Side-chain replacements in a minibinder against a PAS domain S-box protein

The target is a PAS domain S-box protein from Alphaproteobacteria.

Target sequence: MDRSEHSLGTSSKFELLVQSVTDYAIYMLDAQGRVASWNPGARRFKGYEHDEIIGEHFSRFYTQEDQTREIPRIALETAERDGRFEAEGWRVRKDGSRFWASVVIDPIRNPTGTVVGFAKVTRDLTERRVAEEE

Starting binder sequence: SEEEEEEKIAEMLEIRDAFYEKALELTGDEEDAQEAADALEALMAAPPEDKKAALDALIEAMKVVYLEMQENGGSEDWDELFDLLYEIFRIQQQ

Structure prediction before any mutation:
Amino acid sequence: MDRSEHSLGTSSKFELLVQSVTDYAIYMLDAQGRVASWNPGARRFKGYEHDEIIGEHFSRFYTQEDQTREIPRIALETAERDGRFEAEGWRVRKDGSRFWASVVIDPIRNPTGTVVGFAKVTRDLTERRVAEEE
Amino acid sequence: SEEEEEEKIAEMLEIRDAFYEKALELTGDEEDAQEAADALEALMAAPPEDKKAALDALIEAMKVVYLEMQENGGSEDWDELFDLLYEIFRIQQQ
Repeated sequence: MDRSEHSLGTSSKFELLVQSVTDYAIYMLDAQGRVASWNPGARRFKGYEHDEIIGEHFSRFYTQEDQTREIPRIALETAERDGRFEAEGWRVRKDGSRFWASVVIDPIRNPTGTVVGFAKVTRDLTERRVAEEE
Repeated sequence: SEEEEEEKIAEMLEIRDAFYEKALELTGDEEDAQEAADALEALMAAPPEDKKAALDALIEAMKVVYLEMQENGGSEDWDELFDLLYEIFRIQQQ
């Protein structure tokens, strides 16, 4: 029951408009990787309500395999070291379903250079990825 | 129609003004709040090929607001800035 099969053939025509409203989850993490903000876009495609997720570690959005490989920790370390982390990969919704995401993580630094949080921008690419595989 | 387009523009500018006021409330800093509102307005006006870059610029400005909000000890209204951003996108798609 793959949701992506139902959107084939129409998603490419409206990709840009959907991109600007429904495709983005933009939220903040604290310096330890815990969710510090949660907006309607993130709720819409990840499935968590605000009160369920604030304070939880963002690693829960990764597949179990990526958690075991410590990919979430490496992502934050890369963002801090290099000033930005960018990647594509599978993420997991509250209901256990997977979506293919483009992820950008930027550190937020105070004036002394200390990381006080991260801005995370996640774009759901599942419809585009499924259309391309046809 | 031109009337519908003018109404959409007016509504989006009201949202930009609300975005400025919220950013100012969070930061206490007029310059940084204005930078964020200017970046939002640039995103509103960006053609499709420039939307990603304009969004990146807005995110940079919002990181400054976030930092200042944290220094001020407030966080309960942060998500309201994103609510206003998403309303802009909904209007542009009508």

All structures and outcomes described here are computed, and none has been measured.

(1) The first variant makes the replacements E68K and D79E in the starting binder, the initial baseline. Binder Glu68 has no steady contact, while Asp79 touches target Ser37 and hydrogen-bonds to His50 and the Trp38 backbone. The modelled interface is about as good as before, and the baseline stands. Glu79 still reaches target Ser37 and His50 but loses the backbone bond, apparently an even exchange for added packing.

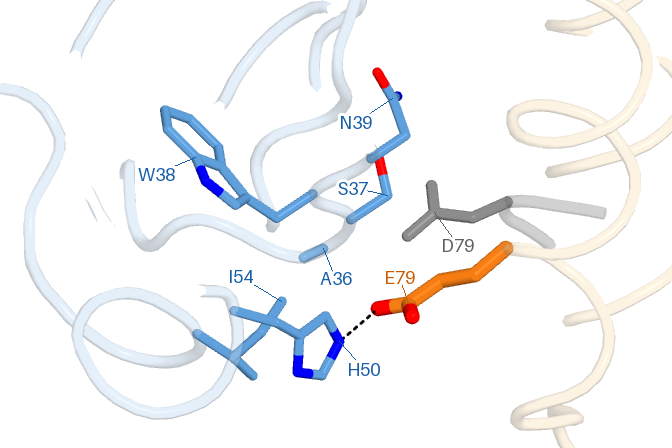
D79E near target Ser37, Trp38 and His50, with the old side chain gray, the new one orange and target residues blue. The close-ups each come from a single predicted structure, whose polar contacts are dashed; the text goes by what most predictions agree on, which may be fewer bonds.

(2) I59V, Y66E and F89L alter binder side chains that rest on target Ile26 and Val121, Met28 and Ile108, and Val21, respectively. The calculation strongly disfavors the variant. It cannot be placed reliably on the target. A carboxylate facing nonpolar Met28 and Ile108 is a plausible cause, though the replacements are not separated.

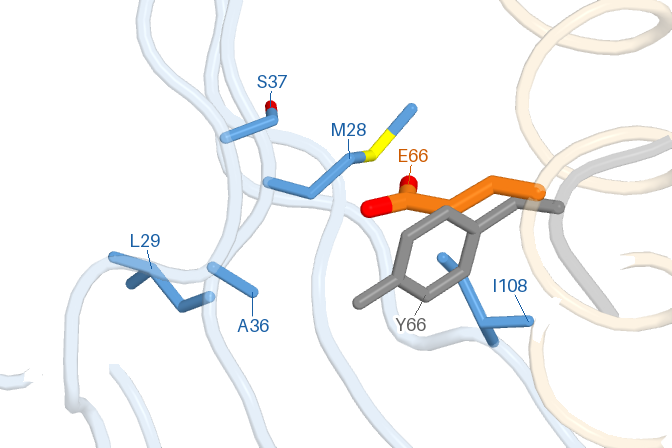
Y66E, overlaid on the baseline pose, near target Met28 and Ile108.

(3) K63L is paired with Y86I. Binder Lys63 lies against target Ile108 and Ala119, forms a salt bridge with Asp106 and hydrogen-bonds to the Pro107 backbone. Binder Tyr86 bonds to the target's Tyr24 backbone and touches Gly41 and Arg44. The pair is predicted to destabilize the complex severely. No dependable binding geometry emerges, perhaps because aliphatic side chains cannot supply those polar bonds.

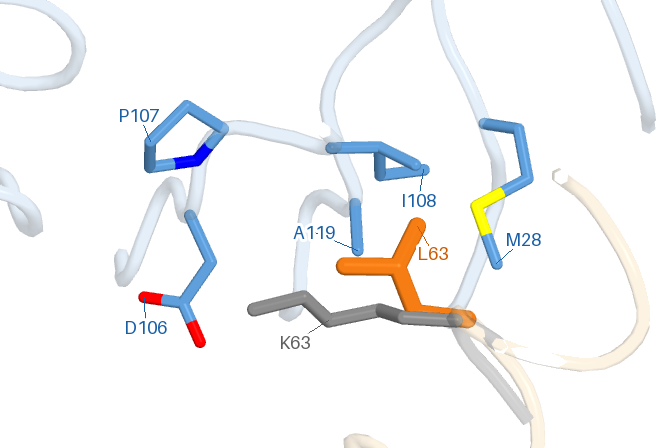
K63L, overlaid on the baseline pose, near target Asp106, Pro107 and Ile108.

(4) I59V returns with F82M and Q92M. Binder Ile59 contacts target Ile26 and Val121, Phe82 contacts target Ile26 and Asn39, and Gln92 has no steady partner. The modelled interface improves, and this variant becomes the baseline. Val59 keeps only Val121, Met82 keeps its predecessor's partners, and Met92 remains free. Binder Tyr86 now bonds to the backbone of target Ile26, which binder Phe89 also touches, suggesting that slimmer side chains let their neighbors settle closer.

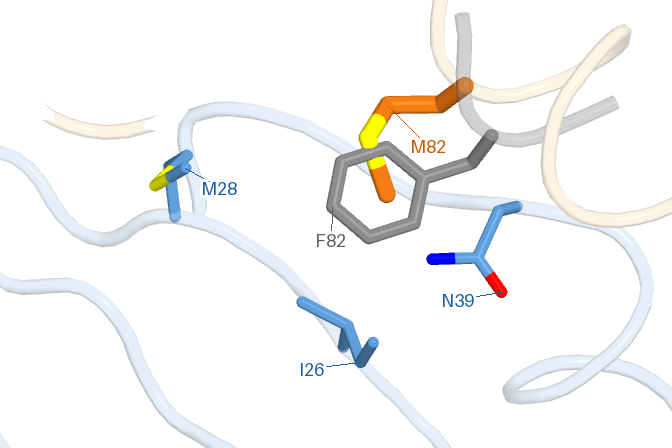
F82M beside target Ile26, Met28 and Asn39.

(5) L67M and D83H replace binder Leu67, which lies against target Arg109 and Asn110, and Asp83, which grazes target Pro40. The combination is expected to hurt and is dropped. Met67 retains only Asn110, and His83 has no lasting contact. These losses may outweigh a new contact between binder Leu43 and target Val21.

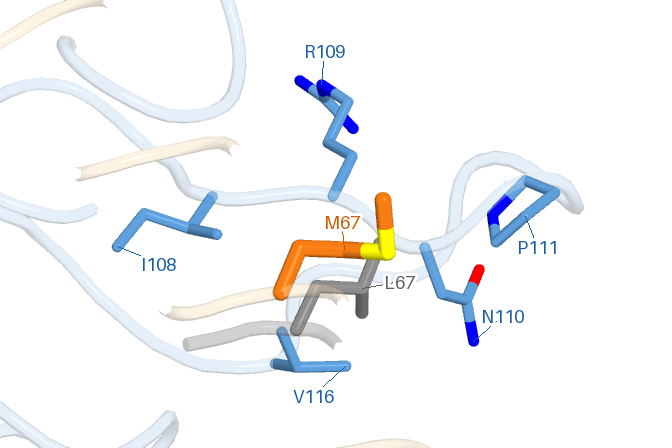
L67M beside target Arg109, Asn110 and Pro111.

(6) K51Y accompanies a repeat of D79E. Binder Lys51 has no steady contact, and Asp79 hydrogen-bonds to target His50. The calculation favors the pair, which enters the baseline. Tyr51 covers target Gln19, Ser20 and Val21, while Glu79 meets target Ser37, Trp38 and His50 and bonds to the Trp38 backbone. Since D79E brings no gain in variant 1, the added aromatic surface is the likelier contributor, although it is not tested alone.

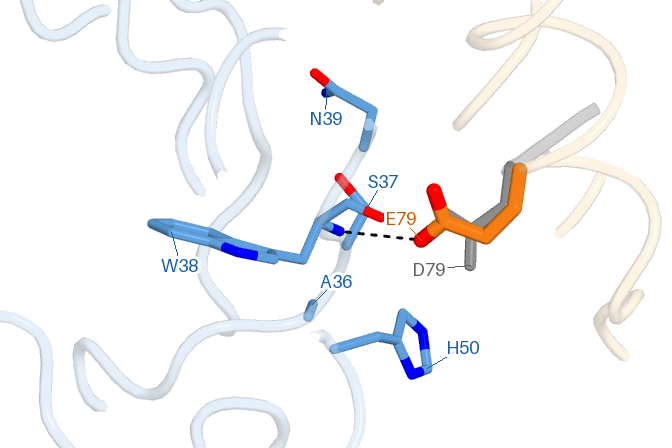
D79E beside target Ser37, Trp38 and His50.

(7) Y66N and Q93F come next. Binder Tyr66 rests on target Met28 and Ile108, and Gln93 bonds to target Ser20 and touches Thr22. The modelled interface deteriorates sharply, leaving the binder's placement uncertain. As in variant 2, a polar residue replaces the ring at position 66, which suggests that this nonpolar target patch needs covering. Phe93 may also contribute.

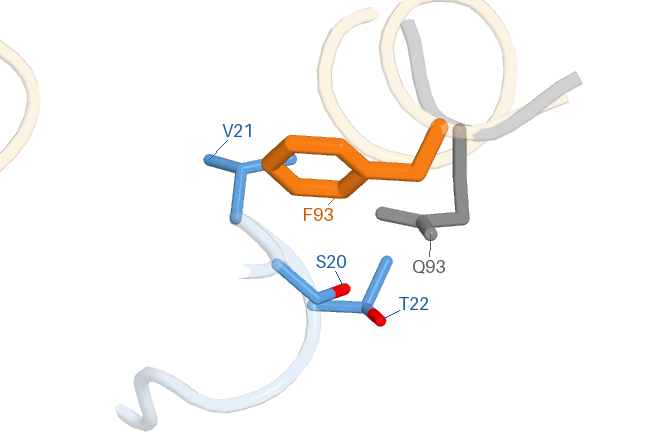
Q93F, overlaid on the baseline pose, near target Ser20, Val21 and Thr22.

(8) K52E is combined with I88L. Binder Lys52 forms a salt bridge with target Glu86 while lying near Arg84, and binder Ile88 has no steady contact. A large destabilization of the complex is predicted. Glu52 pairs with target Arg123 instead, Leu88 stays free, and binder Gln93 loses its bond to target Ser20. Reversing the charge near Glu86 may shift the binder unfavorably.

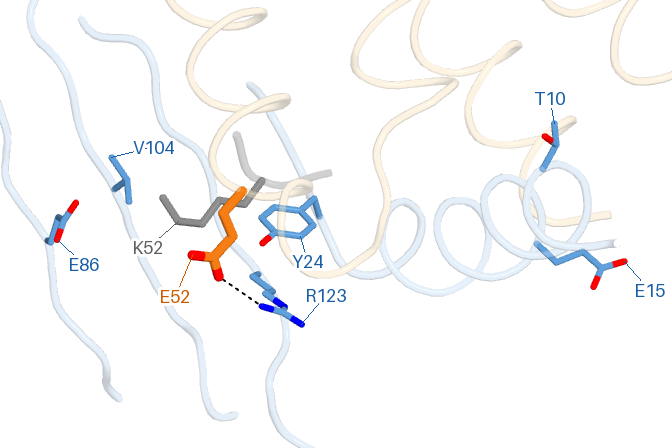
K52E with target Tyr24, Glu86 and Arg123.

(9) Of the binder residues replaced in E21A, M62L and L67V, only Leu67 steadily touches the target, at Asn110. The set is predicted to stabilize the complex and is carried forward. Val67 keeps that contact, Leu62 brushes target Met28, and Ala21 makes none. Binder Glu71 gains target Pro111, but Lys63 loses its backbone bond. These mixed changes do not clearly explain the gain.

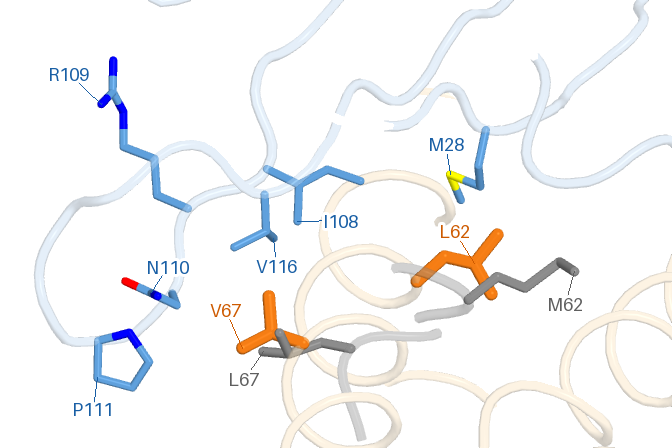
L67V and M62L with target Met28, Ile108 and Asn110.

(10) Q70L and F89M replace binder Gln70, which only skims target Val116, and Phe89, which sits on target Val21. Together they are expected to help, and both join the baseline. Leu70 settles against Val116, Met89 keeps Val21, and binder Lys63 regains its bond to the target's Pro107 backbone. A better nonpolar fit to these valines is a reasonable explanation.

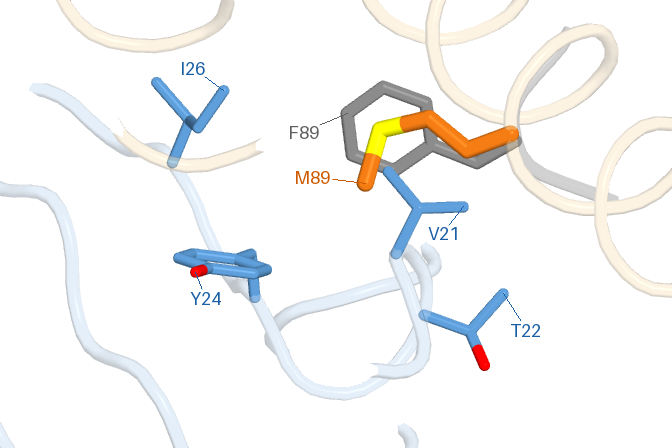
F89M beside target Val21, Tyr24 and Ile26.

(11) This variant carries D56F, E60R and V67T. Binder Asp56 forms a salt bridge with target Arg84, Glu60 lies near the similarly charged target Asp106, and Val67 touches target Asn110. The calculation shows no clear preference, so the baseline stays. Phe56 reaches target Val104 and Val121, Arg60 finds no partner, and Thr67 keeps Asn110. New packing and reduced repulsion may merely offset the lost salt bridge.

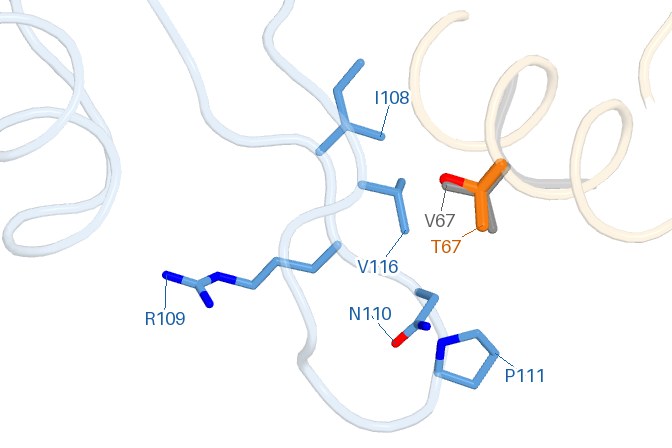
V67T beside target Arg109, Asn110 and Pro111.

(12) L55I, W78F and Q93S are made together. Binder Leu55 contacts target Tyr24, Trp78 contacts target Met28, and Gln93 spans target Ser20 to Thr22, bonding to Ser20. Predicted stability is essentially unchanged, and the variant is not kept. Ile55 adds target Ile26 and Val121, Phe78 holds Met28, and Ser93 makes only glancing contact, so gains and losses probably cancel.

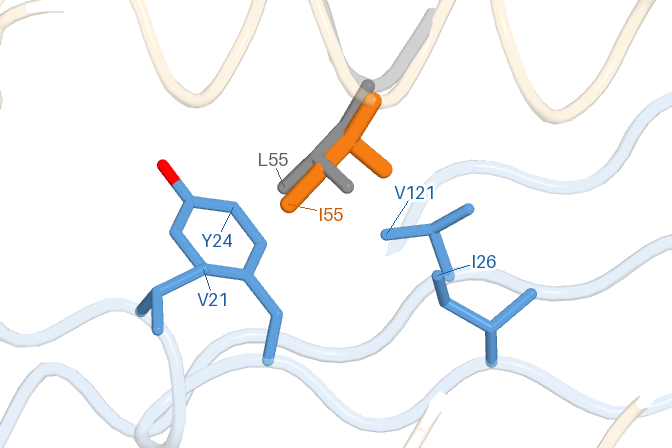
L55I among target Tyr24, Ile26 and Val121.

(13) D83N and R90H affect binder residues that lightly touch target Pro40 and Thr22, respectively. The pair is expected neither to help nor to hurt, and the baseline remains. Asn83 sits more fully on Pro40, while His90 still only grazes Thr22. These contacts appear too peripheral to add much.

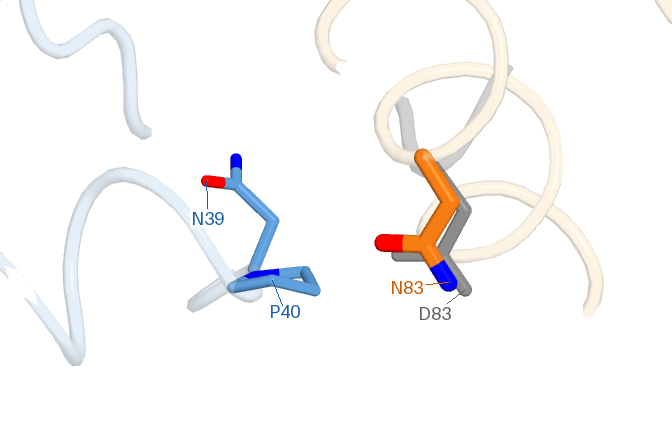
D83N beside target Asn39 and Pro40.

(14) E49G and Y66F replace binder Glu49, which brushes target Gln19, and Tyr66, which covers target Met28 and Ile108. The variant is disfavored by the calculation. Phe66 keeps both partners and the Gly49 backbone bonds to Gln19, but binder Val59 leaves target Ile26 and Lys63 loses its backbone bond. Either glycine's poor helix propensity or the missing hydroxyl could be responsible.

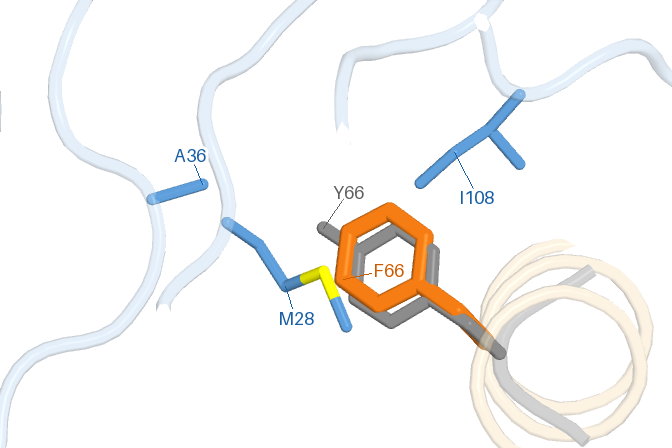
Y66F with target Met28, Ala36 and Ile108.

(15) M89Y and Q93S change binder Met89, on target Val21, and Gln93, along target Ser20 to Thr22. Here the modelled interface deteriorates. Tyr89 still meets Val21, whereas Ser93 retains only Thr22. Because Q93S is tolerated in variant 12, the bulkier, more polar Tyr89 is suspect, although Ile55 may mask a cost in that earlier case.

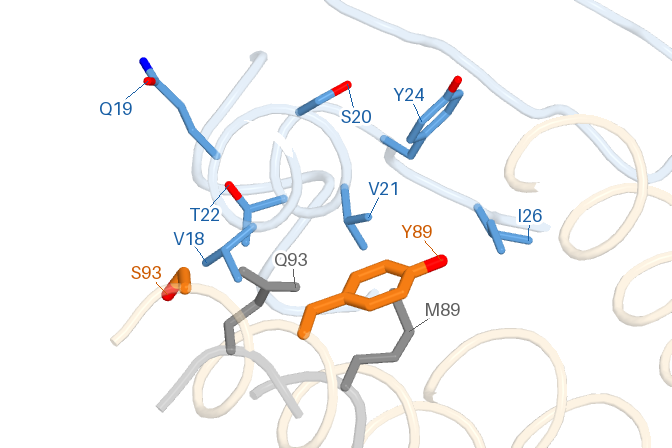
Q93S and M89Y near target Ser20, Val21 and Thr22.

(16) E49H, D83N and L85F alter binder residues in marginal contact with target Gln19, Pro40 and Ile26, respectively. The set is predicted to destabilize the complex. His49 has no steady partner, while Asn83 and Phe85 engage theirs more fully. Binder Val59, Glu71 and Tyr86 lose contact with target Ile26, Pro111 and Pro40, respectively, possibly because the larger ring displaces the helices.

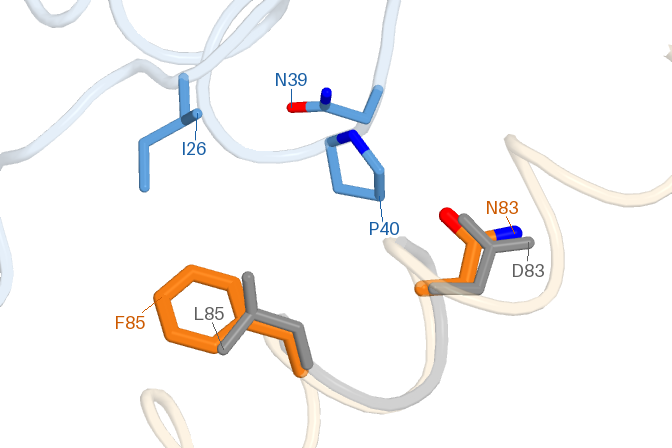
D83N and L85F near target Ile26, Asn39 and Pro40.

(17) D83F and M92S replace binder Asp83, at the edge of target Pro40, and Met92, which in this baseline rests on target Val21. The pair is expected to hurt. Phe83 still only skims Pro40, Ser92 makes no contact, and binder Val59 leaves target Ile26. Reduced nonpolar coverage is a likely reason.

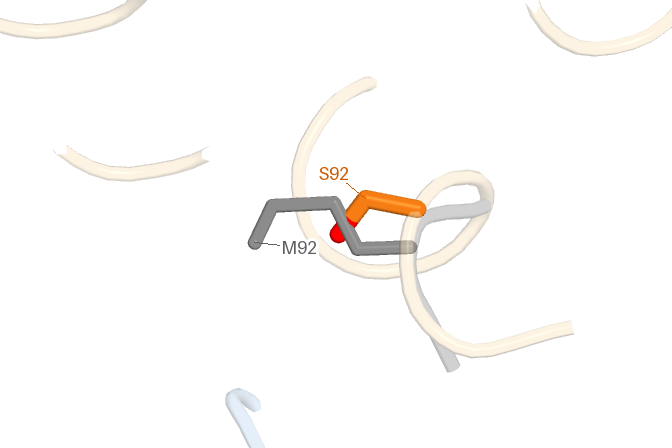
M92S, with the baseline binder overlaid on the new pose and no target residue near enough to draw.

(18) E49Q, E60S and Q93R change binder Glu49, which grazes target Gln19, Glu60, near target Asp106, and Gln93, which spans target Ser20 to Thr22. The calculation rates the variant about level with the baseline, which is retained. Gln49 stays marginal, Ser60 has no partner, and Arg93 touches only Thr22. Relief of repulsion may balance the lost Ser20 hydrogen bond.

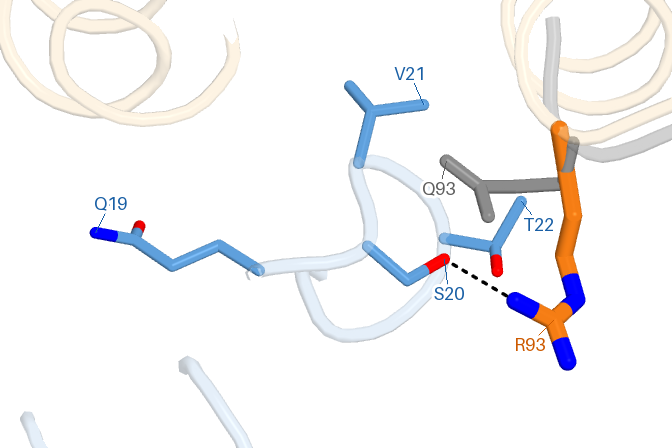
Q93R near target Ser20, Val21 and Thr22.

The best design overall is variant 10, which the calculation strongly favors over the start and whose interface is predicted with confidence. It carries E21A, K51Y, I59V, M62L, L67V, Q70L, D79E, F82M, F89M and Q92M.

Final binder sequence: SEEEEEEKIAEMLEIRDAFYAKALELTGDEEDAQEAADALEALMAAPPEDYKAALDALVEALKVVYVEMLENGGSEDWEELMDLLYEIMRIMQQ

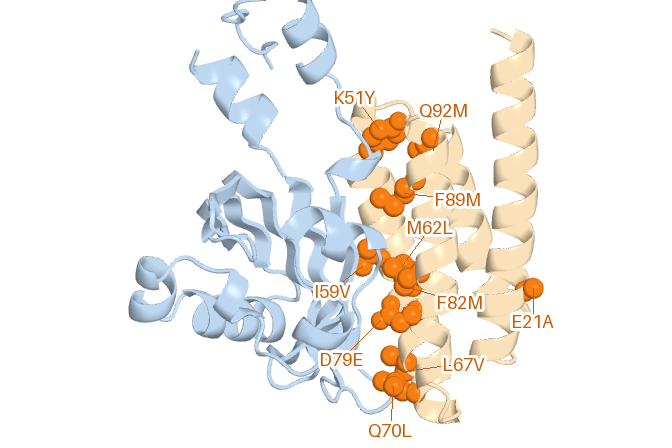
The final complex, with the target pale blue, the binder pale orange and side chains that differ from the start as orange spheres.

The predictions favor a binder whose third and fourth helices cover the target's nonpolar patches and pair with the polar groups around them. Because replacements come in groups, preferences at single positions are inferences. On the target's strands, the favored arrangement puts binder Tyr66 over Met28 and Ile108, an aromatic residue at 78 on Met28, and moderately sized nonpolar residues at 55, 59, 70 and 82 against Tyr24, Ile26 and Val116. Around target Val21, it uses binder Tyr51, Met89 and Met92.

The favored polar contacts join binder Lys63 to target Asp106 and the Pro107 backbone, Lys52 to target Glu86, and Glu79 to the target's Trp38 backbone, with binder Tyr86 kept beside target Pro40 and Gly41. Binder positions 60 and 90 appear tolerant. The predictions disfavor variants that put a nonaromatic polar residue at 66, make both 63 and 86 aliphatic, or reverse the charge at 52. Less severely, they disfavor those with added bulk at 85, tyrosine at 89 or a short polar side chain at 92.